# Designing a minibinder for an archaeal cupin domain protein

The target was a cupin domain protein from Archaea, possibly just one domain of the full protein.

Target sequence: MRELCDISVEEMAEVVGKTPEEYLVYESGKMDFSFTFLYKIAERCGIDMVELLTGDKPHLSECTFVKNGHGLPMKRRTGLNYYHLGYTLTNRLSETFVVFAPYIEGDNDTNIHTSTHEGNEFDYVLEGSMRFYHDGHFYDLEPGDSVYYNSGRPHGMYSKSKEGCKFIASVMKGEER

The site lay mostly in the target's N-terminal helices and their connecting loops, with further loops from later in the chain. The binder was a helical minibinder of 69 residues.

Starting binder: HSEEEYERLLREADELLREYREMFREYLRNVGDGVNPMRELAEFFIYLVRENPELREVVRRILELEAQQ

Structure prediction before any mutation:
């Protein structure tokens, strides 16, 4: 049986030192959140912050539900927009994103940015099209096309479509088992 | 523990979180039915602590000072 956090408005308000009315303003998204506020909320939801920092995994969620467009934005410098779809799943075996690659005039096979990371990656195109590079080979992907590859080899992509390319990326590492 | 150091660390944590505050607000305004918005916010915060080494270090130092109470 999964354990679910079901905390009343009154209880959460007490945890953060607010009246119920003040707390509901925070729930509506009209206020900024301090570290202390976030910390108290997290601890009331069953997060052991010491275990988080010294242990491997929090035990918040056995199922991460994300509505369309509500993935966790990642702070990135790559020019790609990453939105994490599994950011609260405990003991997750993969990192799964929706990724949007803007069209960049002048992107081509000779200037493609490549990188490597441990493990495997699965990419599945949702919208638009991309030019994909892996370890000396190029592939053209349309909506519904996918690649599953050894990410330890040089790989990269760019959008072929002027509207940009939207795809799912799932990254799996060879972690301790 | 040193109250001055503790307050400085809290301010540093707040500064590191500043870039995400608009995202927090927008996310909460759009949370759908059947989802506890503050649990989702807590889970987002936890993710940031795990994935941001600078924030993680500040949090670790805060917790060390709290353990001395």
């Amino acid at each position: 049986m999964r354990e679910l956090c079901d905390i009343s408005v009154e209880e959460m308000a007490e945890v953060v030192g607010k009246t119920p009315e003040e707390y509901l303003v925070y729930e509506s998204g009209k206020m900024d959140f301090s570290f202390t506020f976030l910390y108290k909320i997290a601890e009331r939801c069953g997060i052991d912050m010491v275990e988080l920092l010294t242990g491997d995994k929090p035990h918040l969620s056995e199922c991460t539900f994300v509505k369309n467009g509500h993935g966790l934005p990642m702070k990135r410098r790559t020019g790609l927009n990453y939105y994490h779809l599994g950011y609260t799943l405990t003991n997750r075996l993969s990192e799964t994103f929706v990724v949007f690659a803007p069209y960049i005039e002048g992107d081509n096979d000779t200037n493609i940015h490549t990188s490597t990371h441990e493990g495997n990656e699965f990419d599945y195109v949702l919208e638009g099209s991309m030019r994909f590079y892996h370890d000396g080979h190029f592939y053209d992907l349309e909506p519904g096309d996918s690649v599953y590859y050894n990410s330890g080899r040089p790989h990269g992509m760019y959008s072929k479509s002027k509207e940009g390319c939207k795809f799912i990326a799932s990254v799996m590492k060879g972690e301790e088992r | 523990h040193s109250e001055e150091e503790y307050e400085r660390l809290l301010r540093e944590a707040d500064e590191l979180l500043r870039e995400y505050r608009e995202m927090f607000r927008e996310y909460l305004r759009n949370v759908g039915d059947g989802v506890n918005p503050m649990r989702e916010l807590a889970e987002f915060f936890i993710y940031l602590v795990r994935e941001n080494p600078e924030l993680r270090e500040v949090v670790r130092r805060i917790l060390e000072l709290e353990a001395q109470q």

However plausible they seem, all structures and binding effects here were computed, and none was measured.

## Step 1: R50N

The starting design had no reliable placement on the target, so R50, in binder helix 2, had no assignable contacts. Asparagine there was predicted to be tolerated, with no real change. The placement remained uncertain, and the starting design was kept.

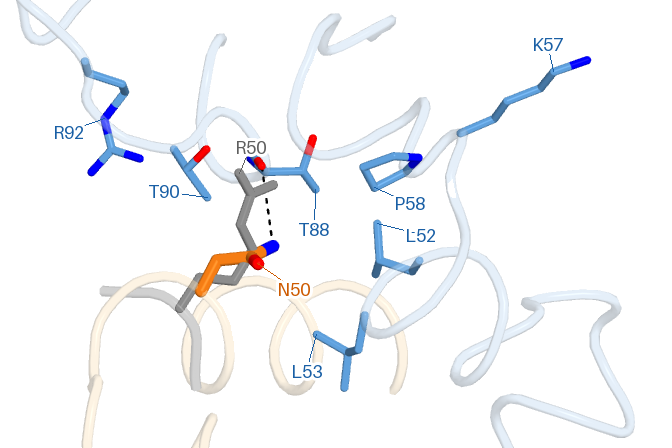
R50N near target L52, L53 and R92, with the old side chain gray, the new one orange and target residues blue. These views use one predicted model apiece and draw its polar contacts as dashes; the description keeps to bonds found in a majority of the models.

## Step 2: R21N

Binder R21, in helix 1, likewise had no assignable partners. Its replacement by asparagine was predicted to be advantageous and was carried forward. The binder now had a defined position, with N21 against target D32 and hydrogen-bonded to the backbone of F33. A short amide probably suited this close approach to a loop better than a long, flexible arginine.

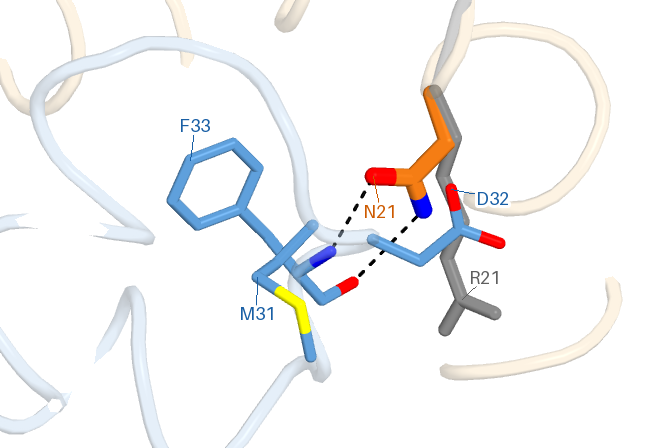
R21N beside target D32 and F33, with the old binder superimposed on the new pose.

## Step 3: D14N

In helix 1, binder D14 lay against target S34 and hydrogen-bonded to the F35 backbone. D14N was predicted to be neutral, and aspartate stayed. Asparagine preserved both interactions, suggesting that the charge was dispensable.

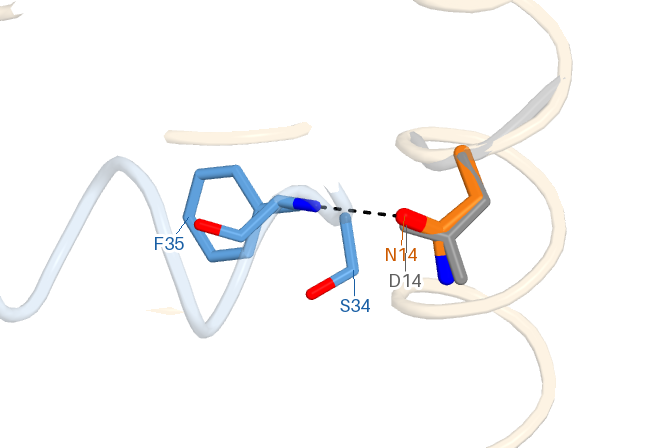
D14N beside target S34 and F35, with the old binder superimposed.

## Step 4: L10V

Binder L10, also in helix 1, rested on target F35. Valine was predicted to be tolerated, without gain, and was not adopted. It still reached F35, although the binder shifted, so either aliphatic side chain apparently sufficed.

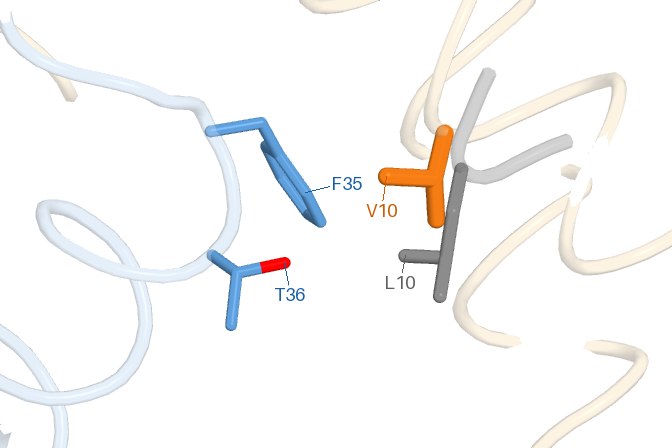
L10V near target F35 and T36.

## Step 5: E26Y

Binder E26, in helix 1, had no lasting contact with the target. The prediction for tyrosine was essentially unchanged, so glutamate remained. The ring only grazed target N81, probably too little to matter.

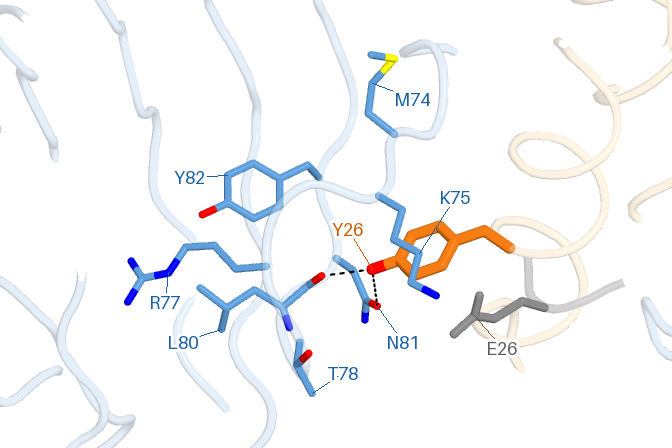
E26Y near target M74, K75 and N81.

## Step 6: E51I

In helix 2, binder E51 just brushed target R92. Isoleucine was predicted to be tolerated. It settled against target T88, while binder V49 lost target L53, perhaps an even exchange. The best design so far stood.

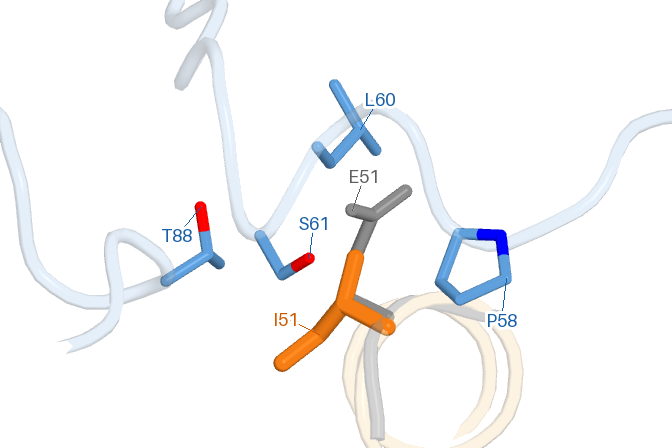
E51I near target L60 and T88, with the old binder superimposed.

## Step 7: R39N

Binder R39, in helix 2, leaned on target L4. R39N was predicted to be neutral and was set aside. Asparagine met target R2 and C5 instead, suggesting that this N-terminal stretch accepted different polar partners.

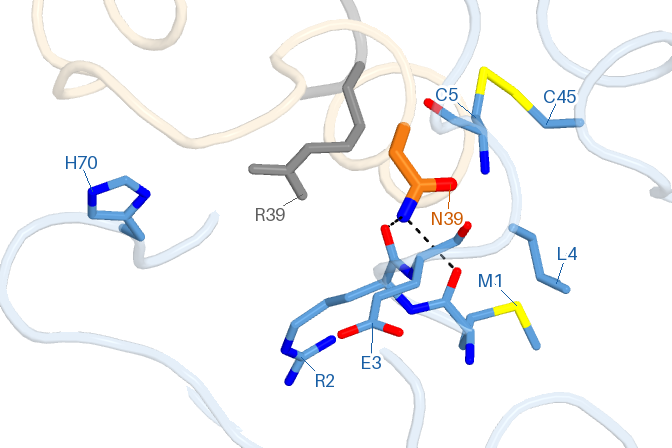
R39N near target R2, L4 and C5.

## Step 8: F24L

Binder F24, in helix 1, sat against target F33 and L38. Leucine was predicted to be strongly advantageous, and this became the best design so far. L24 retained F33, and the binder moved: its V31 reached target H70, its E43 reached L60, and its V49 traded L53 for L52. The smaller hydrophobic side chain may have let the helices seat better, though the contacts alone did not explain so large a gain.

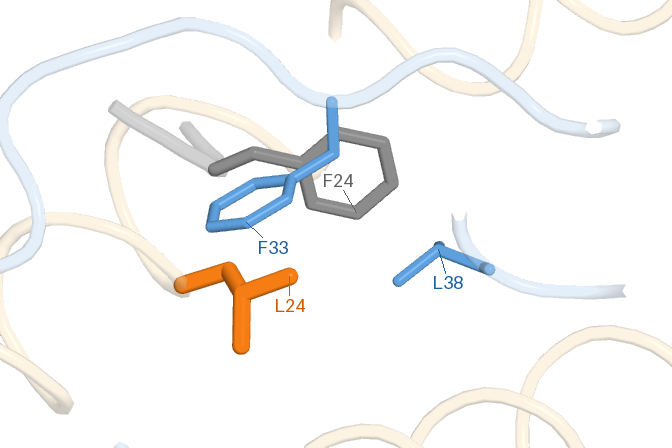
F24L beside target F33 and L38.

## Step 9: R25K/N36S/L41M

Binder R25, in helix 1, touched target G29 and M31 and formed a salt bridge with D32. Binder N36, in a loop, hydrogen-bonded to the target's C5 backbone, and binder L41, in helix 2, contacted target F33, L38 and I41.

Together the substitutions were predicted to be advantageous, and all were kept. K25 preserved the salt bridge and added packing against target D32 and F33, while S36 made no persistent contact. M41 held leucine's partners and also reached target Y23. Flexible lysine and methionine may have fitted more closely, but no single substitution could be credited.

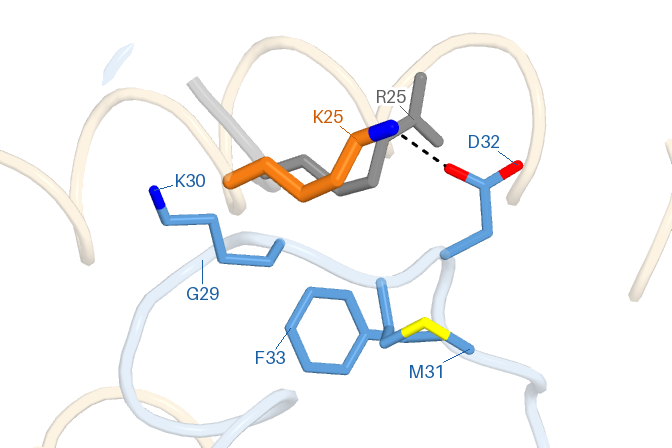
R25K beside target G29, M31, D32 and F33.

## Step 10: Y6K/M38T/R50Q

Binder Y6, in helix 1, made no stable contact. In helix 2, M38 nestled among target C5, I7, V9, M12 and Y23, while R50 hydrogen-bonded to target H59 near the like-charged R92.

The combination was predicted to be tolerated, with no net benefit, and was dropped. K6 also lacked partners, T38 touched target M12 and hydrogen-bonded to Y23 and E27, and Q50 lay against target L52. New hydrogen bonds and relief of repulsion may have offset lost packing.

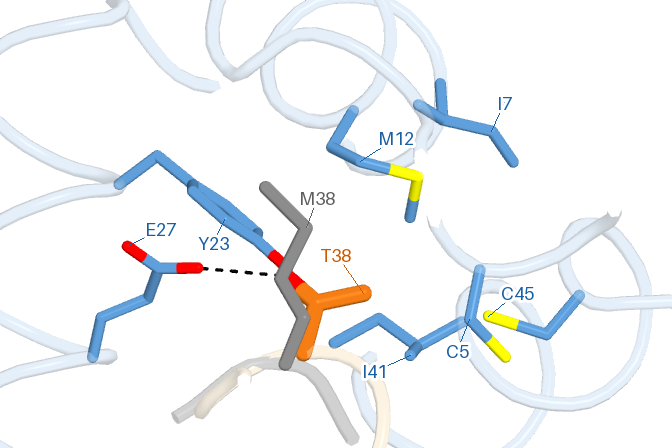
M38T near target M12, Y23 and E27.

## Step 11: M41W

Binder M41 lay among target Y23, F33, L38 and I41. Tryptophan was predicted to be damaging, so methionine stayed. W41 added target Y26, E27 and F37, but binder L24 lost target L38 and binder M38 lost Y23. The rigid indole probably displaced its neighbors: touching more residues need not mean fitting better.

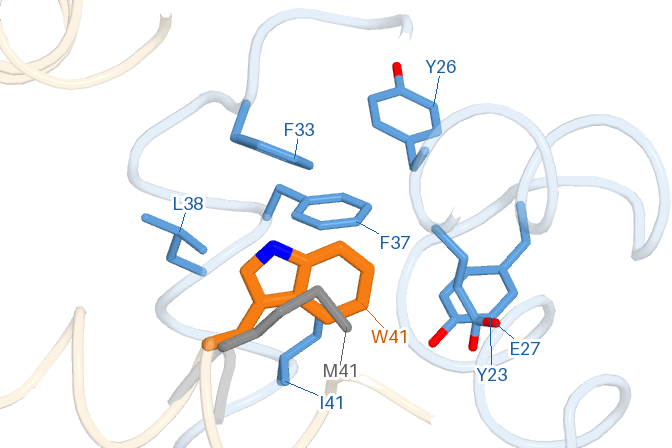
M41W among target Y23, Y26, F33, F37 and L38.

## Step 12: I46V

Binder I46, in helix 2, contacted target I47 and L52. Little changed in the prediction with valine, which was not retained. It kept both partners and added target P58, despite losses elsewhere. Either branched hydrophobic residue seemed adequate.

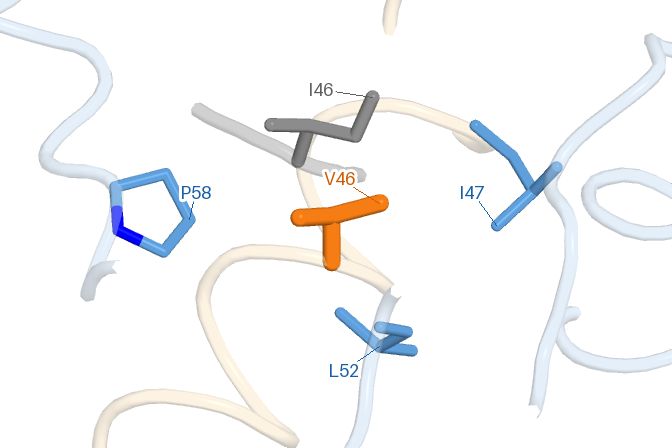
I46V beside target I47, L52 and P58.

## Step 13: L28I/E51P/L63N

Binder L28, in helix 1, rested on target F33, binder E51 skimmed target R92, and binder L63, in helix 3, covered target M49 and V50.

This set was predicted to be damaging and was discarded. I28 left F33 for target E27 and G29, P51 had no regular partner, and N63 kept only M49. Lost hydrophobic packing or proline's disruption of a helix could have been responsible, but the effects were not separated.

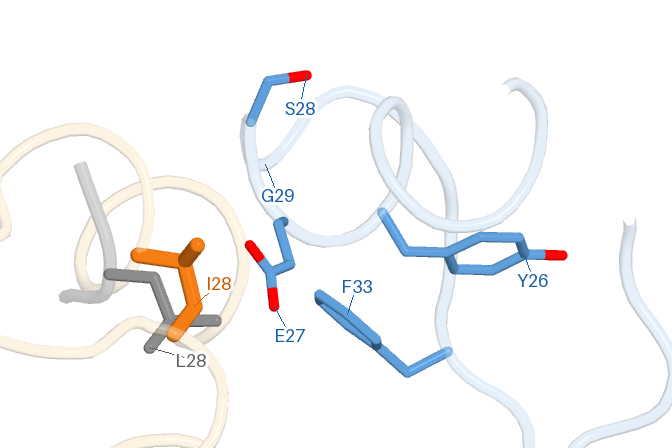
L28I near target E27, G29 and F33.

## Step 14: N21Y/M41Y/A42Y

Binder N21 touched target D32 and F33 and bonded to the F33 backbone. Binder M41 met target Y23, F33, L38 and I41, and binder A42, in helix 2, faced target A42 and C45.

The tyrosines were predicted to be severely damaging, and none was kept. The binder shifted, with Y21 bonding to the target's F35 backbone instead, Y41 losing target Y23, and Y42 reaching target M1, L4 and I47. Binder L17 lost target S34 and L38. The added bulk probably crowded the interface, though no one ring could be blamed.

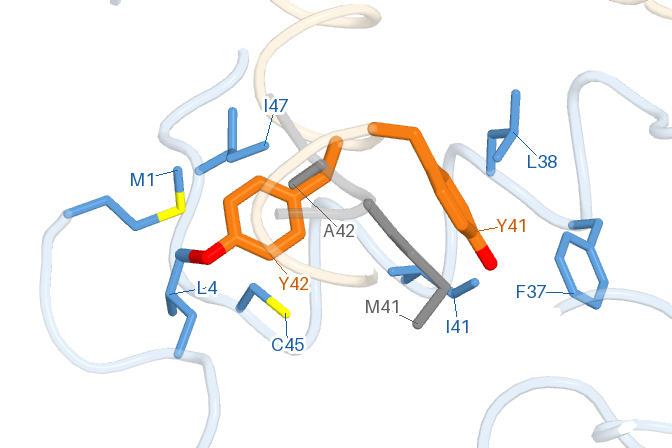
M41Y/A42Y near target L4, L38, I41 and C45.

## Step 15: P37L

Binder P37, at the start of helix 2, touched target E27. The prediction for leucine was damaging, and proline remained. L37 still met E27, but binder N21, M23 and Y27 lost packing against target F33, P73 and H70, respectively. Proline's rigidity may have helped position the helices.

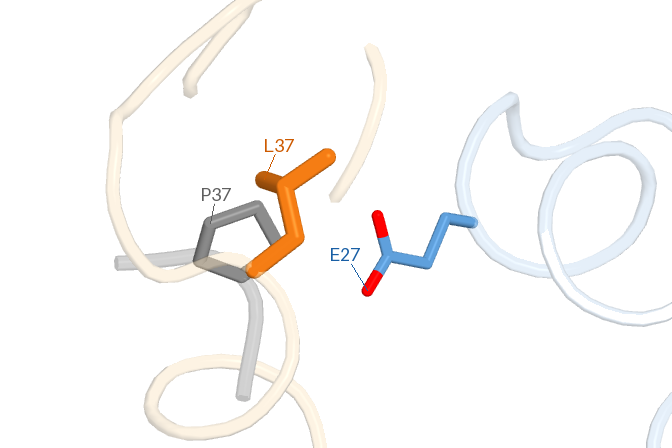
P37L beside target E27, with the old binder superimposed.

## What the target wants from a binder

The best design overall came from step 9 and carried R21N/F24L/R25K/N36S/L41M. It was predicted to be far better than the start, with a confidently modelled interface.

Final binder: HSEEEYERLLREADELLREYNEMLKEYLRNVGDGVSPMREMAEFFIYLVRENPELREVVRRILELEAQQ

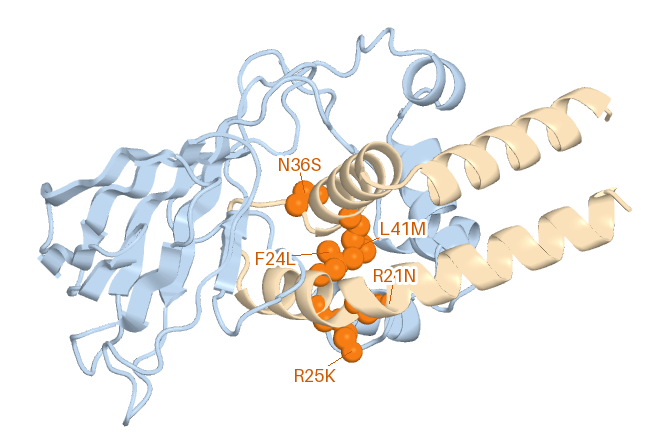
The final complex, with the target pale blue, the binder pale orange and side chains differing from the start as orange spheres.

The predictions favored medium-sized hydrophobic side chains around target F33 and L38, supplied by binder L17, L24, L28 and M41. Leucine at 24 gave the largest predicted gain. Binder F45, I46, V59 and L63 extended the nonpolar surface across target Y39, I47, M49, V50 and L52, while binder M23, Y27, F44 and Y47 covered the target's H70–K75 loop. Most of these supporting positions were never varied alone.

Along the target's D32–F35 stretch, the predictions favored polar partners: asparagine at binder 21 and aspartate or asparagine at 14 for backbone hydrogen bonds, and a positive side chain at 25 facing D32.

They also favored keeping binder P37 and avoiding large aromatics at 24 and 41. Tyrosines at 21, 41 and 42 were disfavored as a group, as was L28I/E51P/L63N. Substitutions at the margins, such as binder 26, 39 and 51, brought no predicted benefit.